The target was aminoglycoside 6'-N-acetyltransferase I from Alphaproteobacteria.

Target sequence: MPILLKRLTAVDAALLANIGPDVFDEPVQPDRLARYLAAPGHLMVLAFDGDLVVGQCTGVVHHHPDKVSELYVDEVGTASSHLRQGIASTLLEALFAWGRELGCEEAWLGTELDNTAANGLYRKFNGAEDTMKYYEFDLR

Starting binder sequence: SIDLEALNENELFAVYVAASTLLRILREMEASGEYSEETVEQARESRKITEAFVEEAEAVIQSR

Modelled complex:
């Protein structure tokens, strides 16, 4: 069966009923999914092999008061059962297309230095690489 | 027959995923060894119809 992509909307939550292995880092929780799909400027794109979700990517449009909007690429995940079929590339391209529709002229993301697969993907898209400090704060 | 070209993207994917689920269930029935020969034969005929529908829906999705 061909791999088919869908931009998920608020009425599509049920399409995540059958998820392939390792597509998401954690189990999808219905209330969190509903909030995500209702949030302005957030998108999830799914890849389907029939009724099986074999890939996902998520992004957020960041608006600025003084600059052109930009796309944050949050996650790109492919089922471990469907690796090396171009699914991640196709998902990323779809997310970039959505960002452009909303007026974004740039997209950005961060990944670990030793993530060979992710870095390989982003170099394939001619990403401009840079190194920066990563800070994390506990808000509890 | 449903005119798949008339469906919007949400309707088309809902139908496609539902039909794909049925197709998986029918294939599992045929393979399980748990059903009579008559039941398996009925599942096989239903699967052929379902496969043709799924293929048509795929083509419409890919054309957009």
């Amino acid at each position: 069966m061909p791999i088919l992509l869908k931009r998920l909307t608020a009425v599509d939550a049920a399409l995540l009923a059958n998820i392939g292995p390792d597509v998401f880092d954690e189990p999808v929780q219905p209330d969190r999914l509903a909030r995500y799909l209702a949030a302005p400027g957030h998108l999830m794109v799914l890849a389907f092999d029939g009724d099986l979700v074999v890939g996902q990517c998520t992004g957020v449009v960041h608006h600025h008061p003084d600059k052109v909007s930009e796309l944050y690429v949050d996650e790109v995940g492919t089922a471990s059962s469907h690796l090396r079929q171009g699914i991640a590339s196709t998902l990323l391209e779809a997310l970039f297309a959505w960002g452009r529709e909303l007026g974004c002229e740039e997209a950005w993301l961060g990944t670990e230095l030793d993530n060979t697969a992710a870095n390989g993907l982003y170099r394939k898209f001619n990403g401009a690489e840079d190194t920066m400090k990563y800070y994390e704060f506990d808000l509890r | 027959s449903i005119d798949l070209e008339a469906l919007n993207e949400n309707e088309l994917f809902a139908v496609y995923v539902a039909a794909s689920t049925l197709l998986r269930i029918l294939r599992e029935m045929e393979a399980s060894g748990e059903y009579s020969e008559e039941t398996v034969e009925q599942a096989r005929e239903s699967r052929k119809i379902t496969e043709a529908f799924v293929e048509e829906a795929e083509a419409v999705i890919q054309s957009r």

All structures and changes in binding described here were computational predictions, and none was checked by experiment.

The first step, V17F, was predicted to impair binding severely. In the parent sequence, Val17 on the binder's first helix rested against target Leu15, Phe48 and Asp51. The phenylalanine variant could not be placed reliably on the target. Its rigid ring may have fitted poorly where the compact valine had sat.

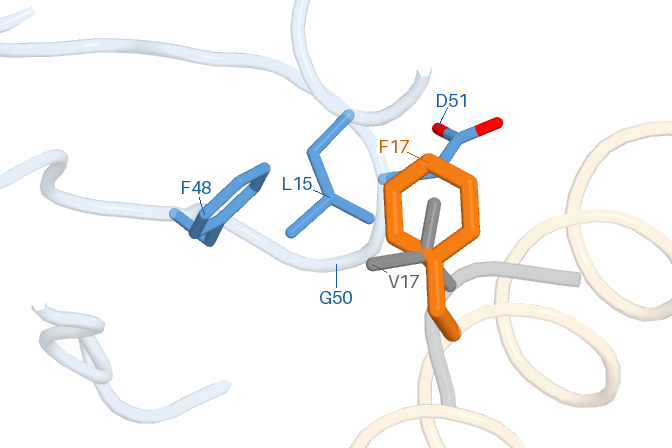
V17F is shown with the old side chain in gray, the new one in orange, and target Leu15, Phe48, Gly50 and Asp51 in blue. Each close-up shows one of several predicted models, with close polar atoms joined by dashes; the discussion ignores those that don't recur across predictions.

With V17M and Q62Y together, predicted affinity was much lower. The pair replaced the same valine with a longer, flexible side chain and put a ring at binder Gln62, which had touched target Pro2 and Leu4 from the second helix. No dependable complex emerged, and the two effects could not be separated.

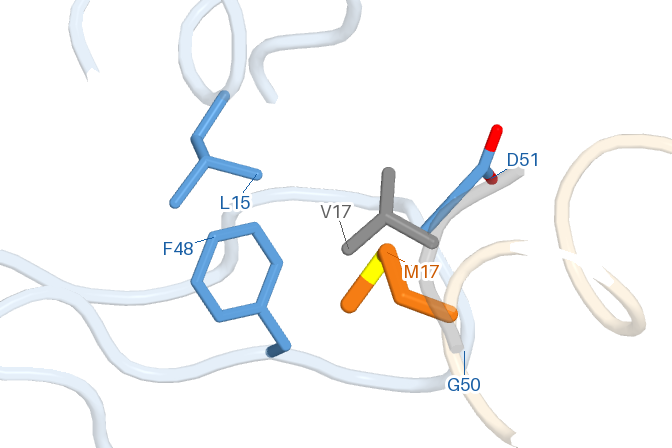
V17M is shown beside target Leu15, Phe48, Gly50 and Asp51.

Combining V17K with Q62L also gave a much lower predicted affinity, and the binding mode was uncertain. A charged lysine would plausibly be costly to bury against the nonpolar target residues Leu15 and Phe48, although the leucine at binder position 62 may have contributed.

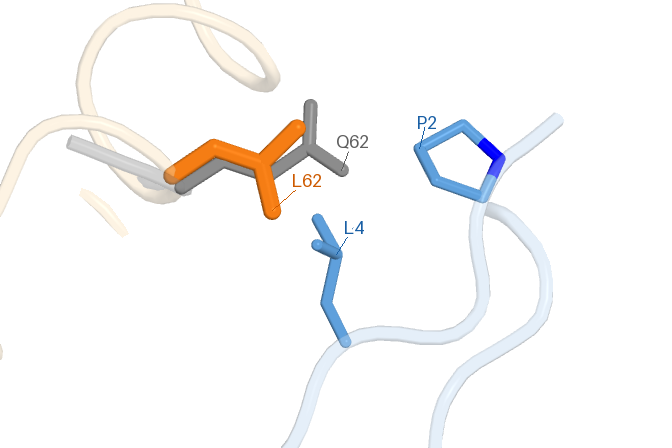
Q62L is shown near target Pro2 and Leu4, with the variant superimposed on the parent's pose.

E58K, in the second helix, was predicted to impair binding. Binder Glu58 had lain against target Pro2, whereas the lysine met target Leu4, and binder Tyr16 lost its contact with target Met1. The reversed charge found no acidic partner, suggesting that a long cationic side chain suited this largely nonpolar patch poorly.

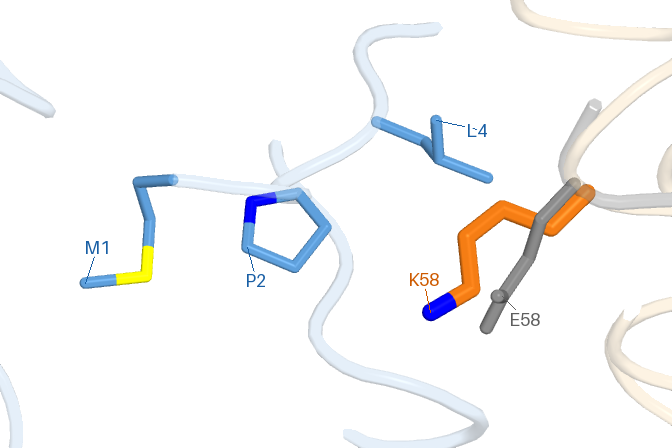
E58K is shown with target Met1, Pro2 and Leu4.

V17H left predicted affinity essentially unchanged, and the parent sequence was retained. Histidine preserved the valine's contacts with target Leu15, Phe48 and Asp51, although binder Tyr16 no longer reached target Met1. The site could apparently accommodate a small polar ring, so side-chain size alone did not decide the outcome.

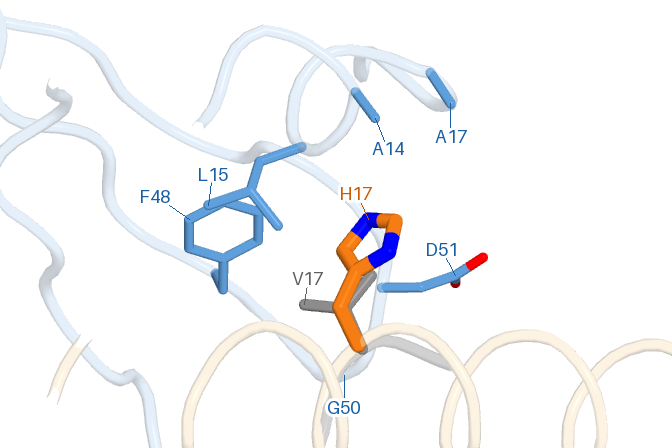
V17H is shown among target Ala14, Leu15, Ala17, Phe48, Gly50 and Asp51.

After Y16H, predicted affinity was lower. Tyr16, on the binder's first helix, had spanned target Met1, Leu4 and Gly50. The smaller histidine may have covered that surface less well, but its position was too uncertain to confirm this.

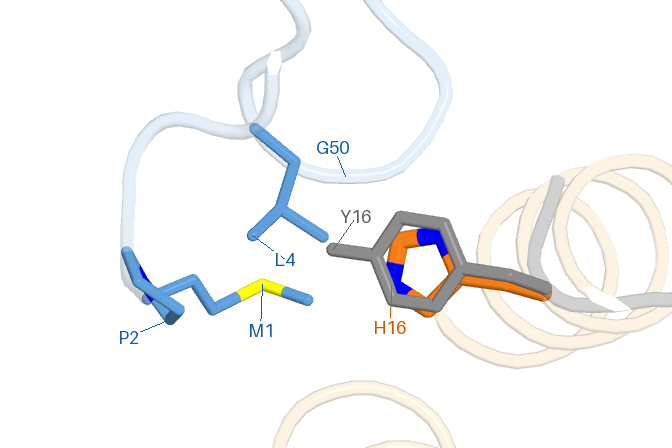
Y16H is shown beside target Met1, Pro2, Leu4 and Gly50.

The next step paired Y16H with E58L and was predicted to impair binding. Binder His16 only grazed target Met1 and Leu4, while binder Leu58 contacted target Pro2 and Leu4. Elsewhere on the binder, Phe13 gained target Leu15, Glu9 lost target Lys6, and Gln62 lost target Pro2 and Leu4. Since Y16H had been unfavorable alone, the result did not establish that leucine was unsuitable at position 58.

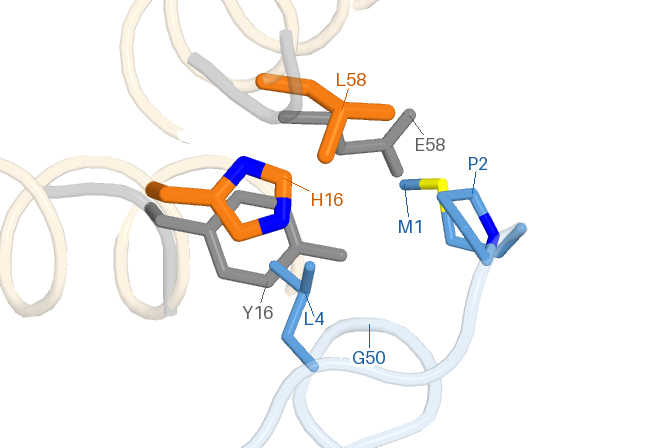
Y16H and E58L are shown with target Met1, Pro2, Leu4 and Gly50.

N10D and S20G, both in the first helix, together lowered predicted affinity. Binder Asn10 had hydrogen-bonded to target Lys6, and binder Ser20 had sat against target Gly50 and Asp51. The variant adopted no well-defined bound arrangement. Aspartate might have been repelled by nearby target Asp12, and glycine might have loosened the helix, but neither substitution was tested alone.

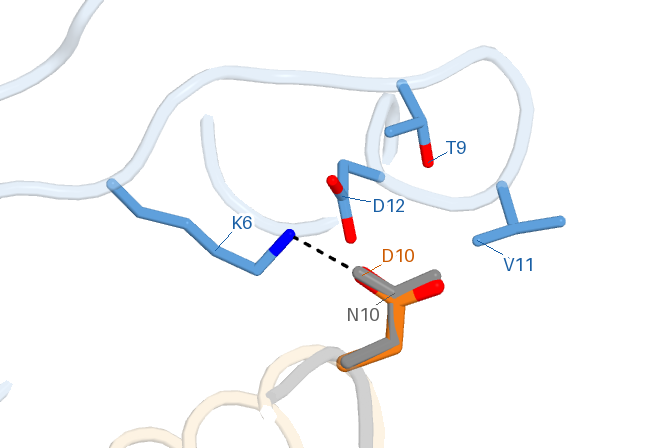
N10D is shown near target Lys6, Thr9, Val11 and Asp12.

For V17L, predicted affinity was lower than that of the parent sequence. Leucine still touched target Leu15 and Phe48 but no longer met target Asp51. Hydrophobicity was evidently insufficient here, and valine's branching close to the backbone may have matched the surface better.

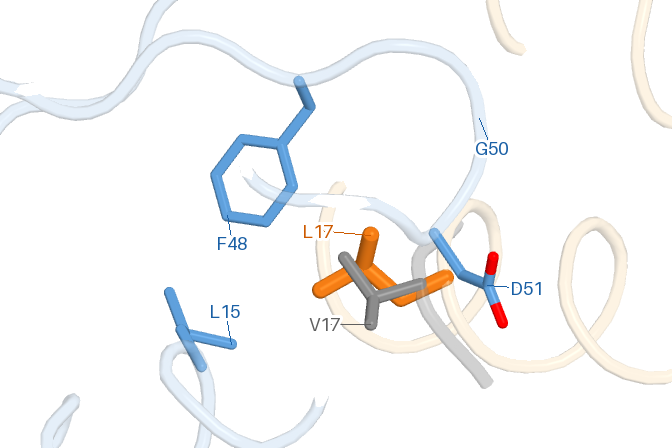
V17L is shown with target Leu15, Phe48, Gly50 and Asp51.

Introducing E9Y with V17Y was predicted to impair binding greatly. Glu9, on the binder's first helix, had leaned against target Lys6, so the pair removed an acid beside a positive charge while placing a large ring at the valine site. No trustworthy complex was obtained. By analogy with V17F, the tyrosine at position 17 could have accounted for much of the loss.

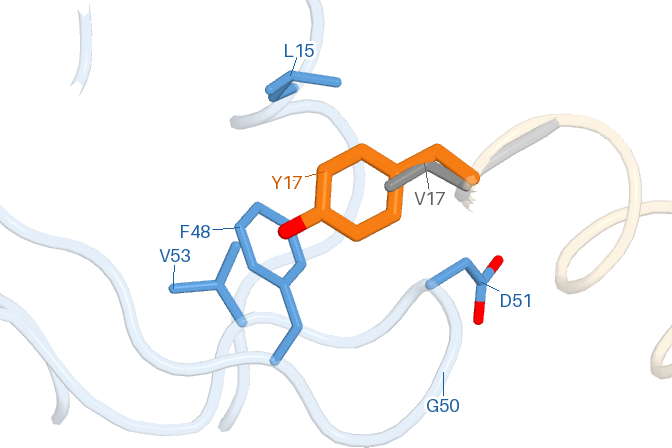
V17Y is overlaid on the parent's pose beside target Leu15, Phe48, Gly50, Asp51 and Val53.

Q62I lowered predicted affinity. Although binder Gln62 had contacted the nonpolar target residues Pro2 and Leu4, a more hydrophobic side chain left the binder without a reliable placement. The contacts did not explain this result.

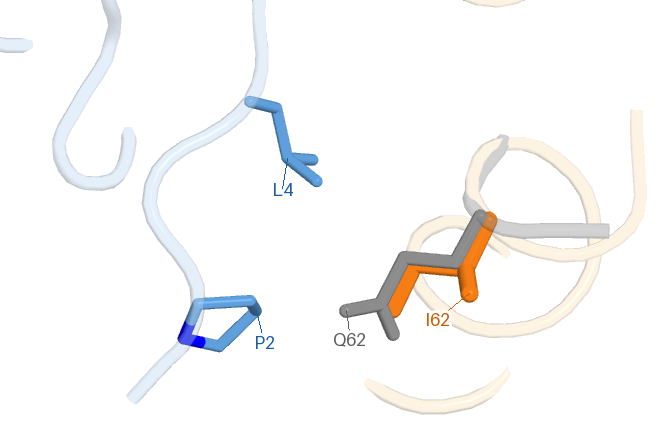
Q62I is shown next to target Pro2 and Leu4.

With N10S and S46A together, predicted affinity was much higher. Binder Ser10 kept the hydrogen bond that asparagine had made to target Lys6 and added one to target Asp12, consistent with a hydroxyl's ability to both accept and donate. Binder Phe13 also gained contact with target Leu15. Position 46, in the binder's second helix, made no persistent target contact before or after, though alanine may have stabilized the helix. The gain could not be assigned to either substitution alone, and both entered the parent sequence.

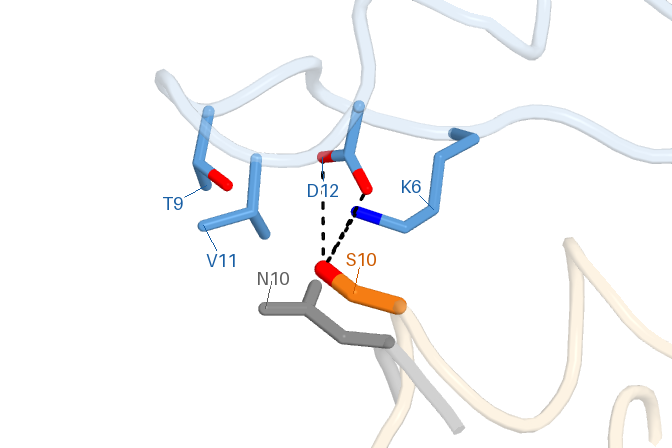
N10S is shown near target Lys6, Thr9, Val11 and Asp12.

On this new parent sequence, A46S combined with Q62L was predicted to impair binding severely. The pair restored serine away from the interface and replaced the glutamine beside target Pro2 and Leu4, and the bound arrangement became uncertain. A less stable helix, a poor fit of leucine, or both could have been responsible.

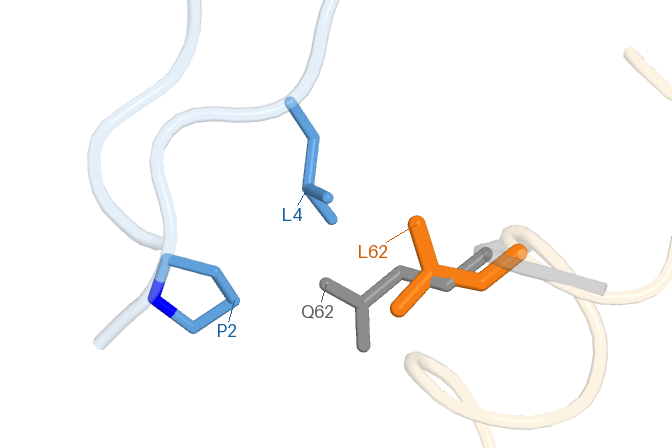
Q62L is shown with target Pro2 and Leu4 after the variant was aligned to the parent's pose.

E58I was predicted to improve binding and was carried forward. Like the glutamate, isoleucine rested on target Pro2, but it presumably offered the proline ring a better nonpolar partner. Binder Tyr16 gained a hydrogen bond to the backbone of target Gly50, while binder Gln62 lost contact with target Pro2. Part of the benefit may therefore have come from a small adjustment in how the binder sat.

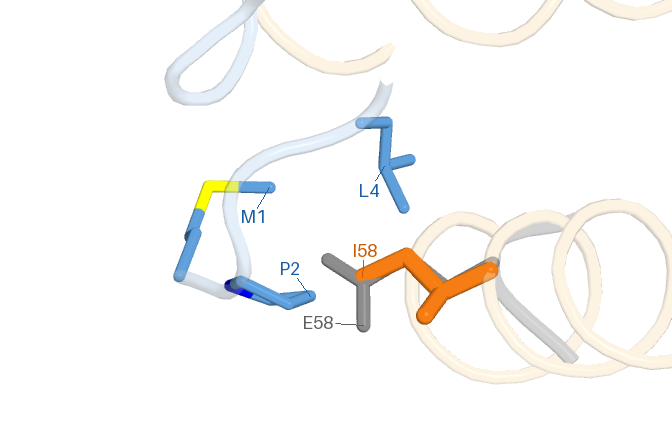
E58I is shown beside target Met1, Pro2 and Leu4.

When F13Q and Y16W were introduced together, predicted affinity was far lower. From the first helix, binder Phe13 had contacted target Leu4, Leu5, Lys6, Leu15 and Phe48, while binder Tyr16 had supplied both packing and the backbone hydrogen bond. The variant could not be positioned with confidence. Polar glutamine probably replaced the phenyl ring poorly, and tryptophan lacked the tyrosine hydroxyl, but their separate effects were unresolved.

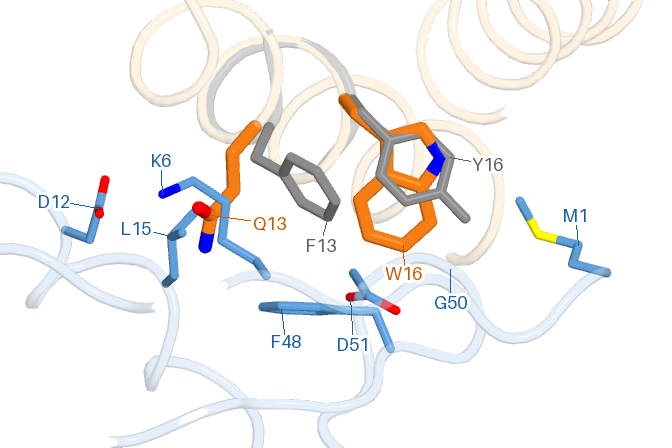
F13Q and Y16W are overlaid on the parent's pose among target Met1, Lys6, Asp12, Leu15, Phe48, Gly50 and Asp51.

I58R was predicted to impair binding. Arginine kept the isoleucine's contact with target Pro2 and also reached target Leu4, but the hydrogen bond from binder Tyr16 to target Gly50 disappeared. As with lysine, a long, positively charged side chain appeared ill suited to this patch, despite touching more of it.

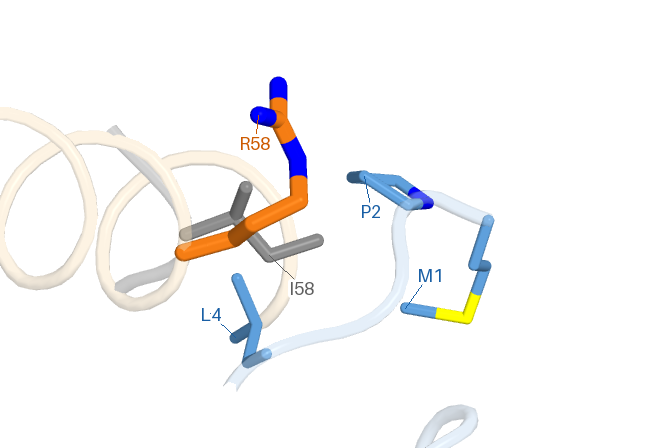
I58R is shown with target Met1, Pro2 and Leu4.

The best design overall carried N10S, S46A and E58I. Its predicted affinity was much higher than that of the starting binder, and its interface was modelled with confidence.

Final binder sequence: SIDLEALNESELFAVYVAASTLLRILREMEASGEYSEETVEQAREARKITEAFVEEAIAVIQSR

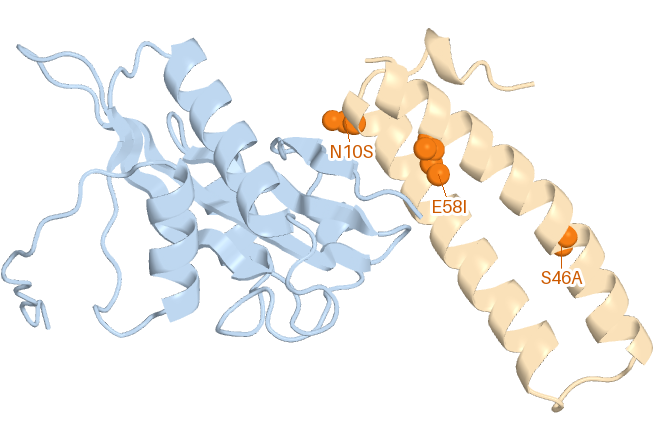
The final complex is shown with the target in pale blue, the binder in pale orange, and the side chains changed by N10S, S46A and E58I as orange spheres.

Overall, the predictions favored a binder whose first helix carried most of the interface. Its aromatic Phe13 and compact Val17 lay against target Leu15 and Phe48, and its Tyr16 covered target Met1 and Leu4 while hydrogen-bonding to the backbone of target Gly50. On one flank, the small hydroxyl side chain of binder Ser10 bridged target Lys6 and Asp12, although its benefit was seen only together with binder Ala46. On the other, binder Ser20, Thr21 and Arg24 met target Asp51 through packing, a hydrogen bond and a salt bridge, respectively; the latter two residues were never varied. On the binder's second helix, the favored arrangement placed nonpolar Ile58 against target Pro2, with Gln62 and the unvaried Ile61 against target Leu4.

The predictions argued against phenylalanine or leucine at binder position 17, where only histidine matched valine, and against histidine at 16, lysine or arginine at 58, and isoleucine at 62. Other replacements at positions 16, 17 and 62, and the loss of binder Phe13, were unfavorable as well but were examined only in pairs.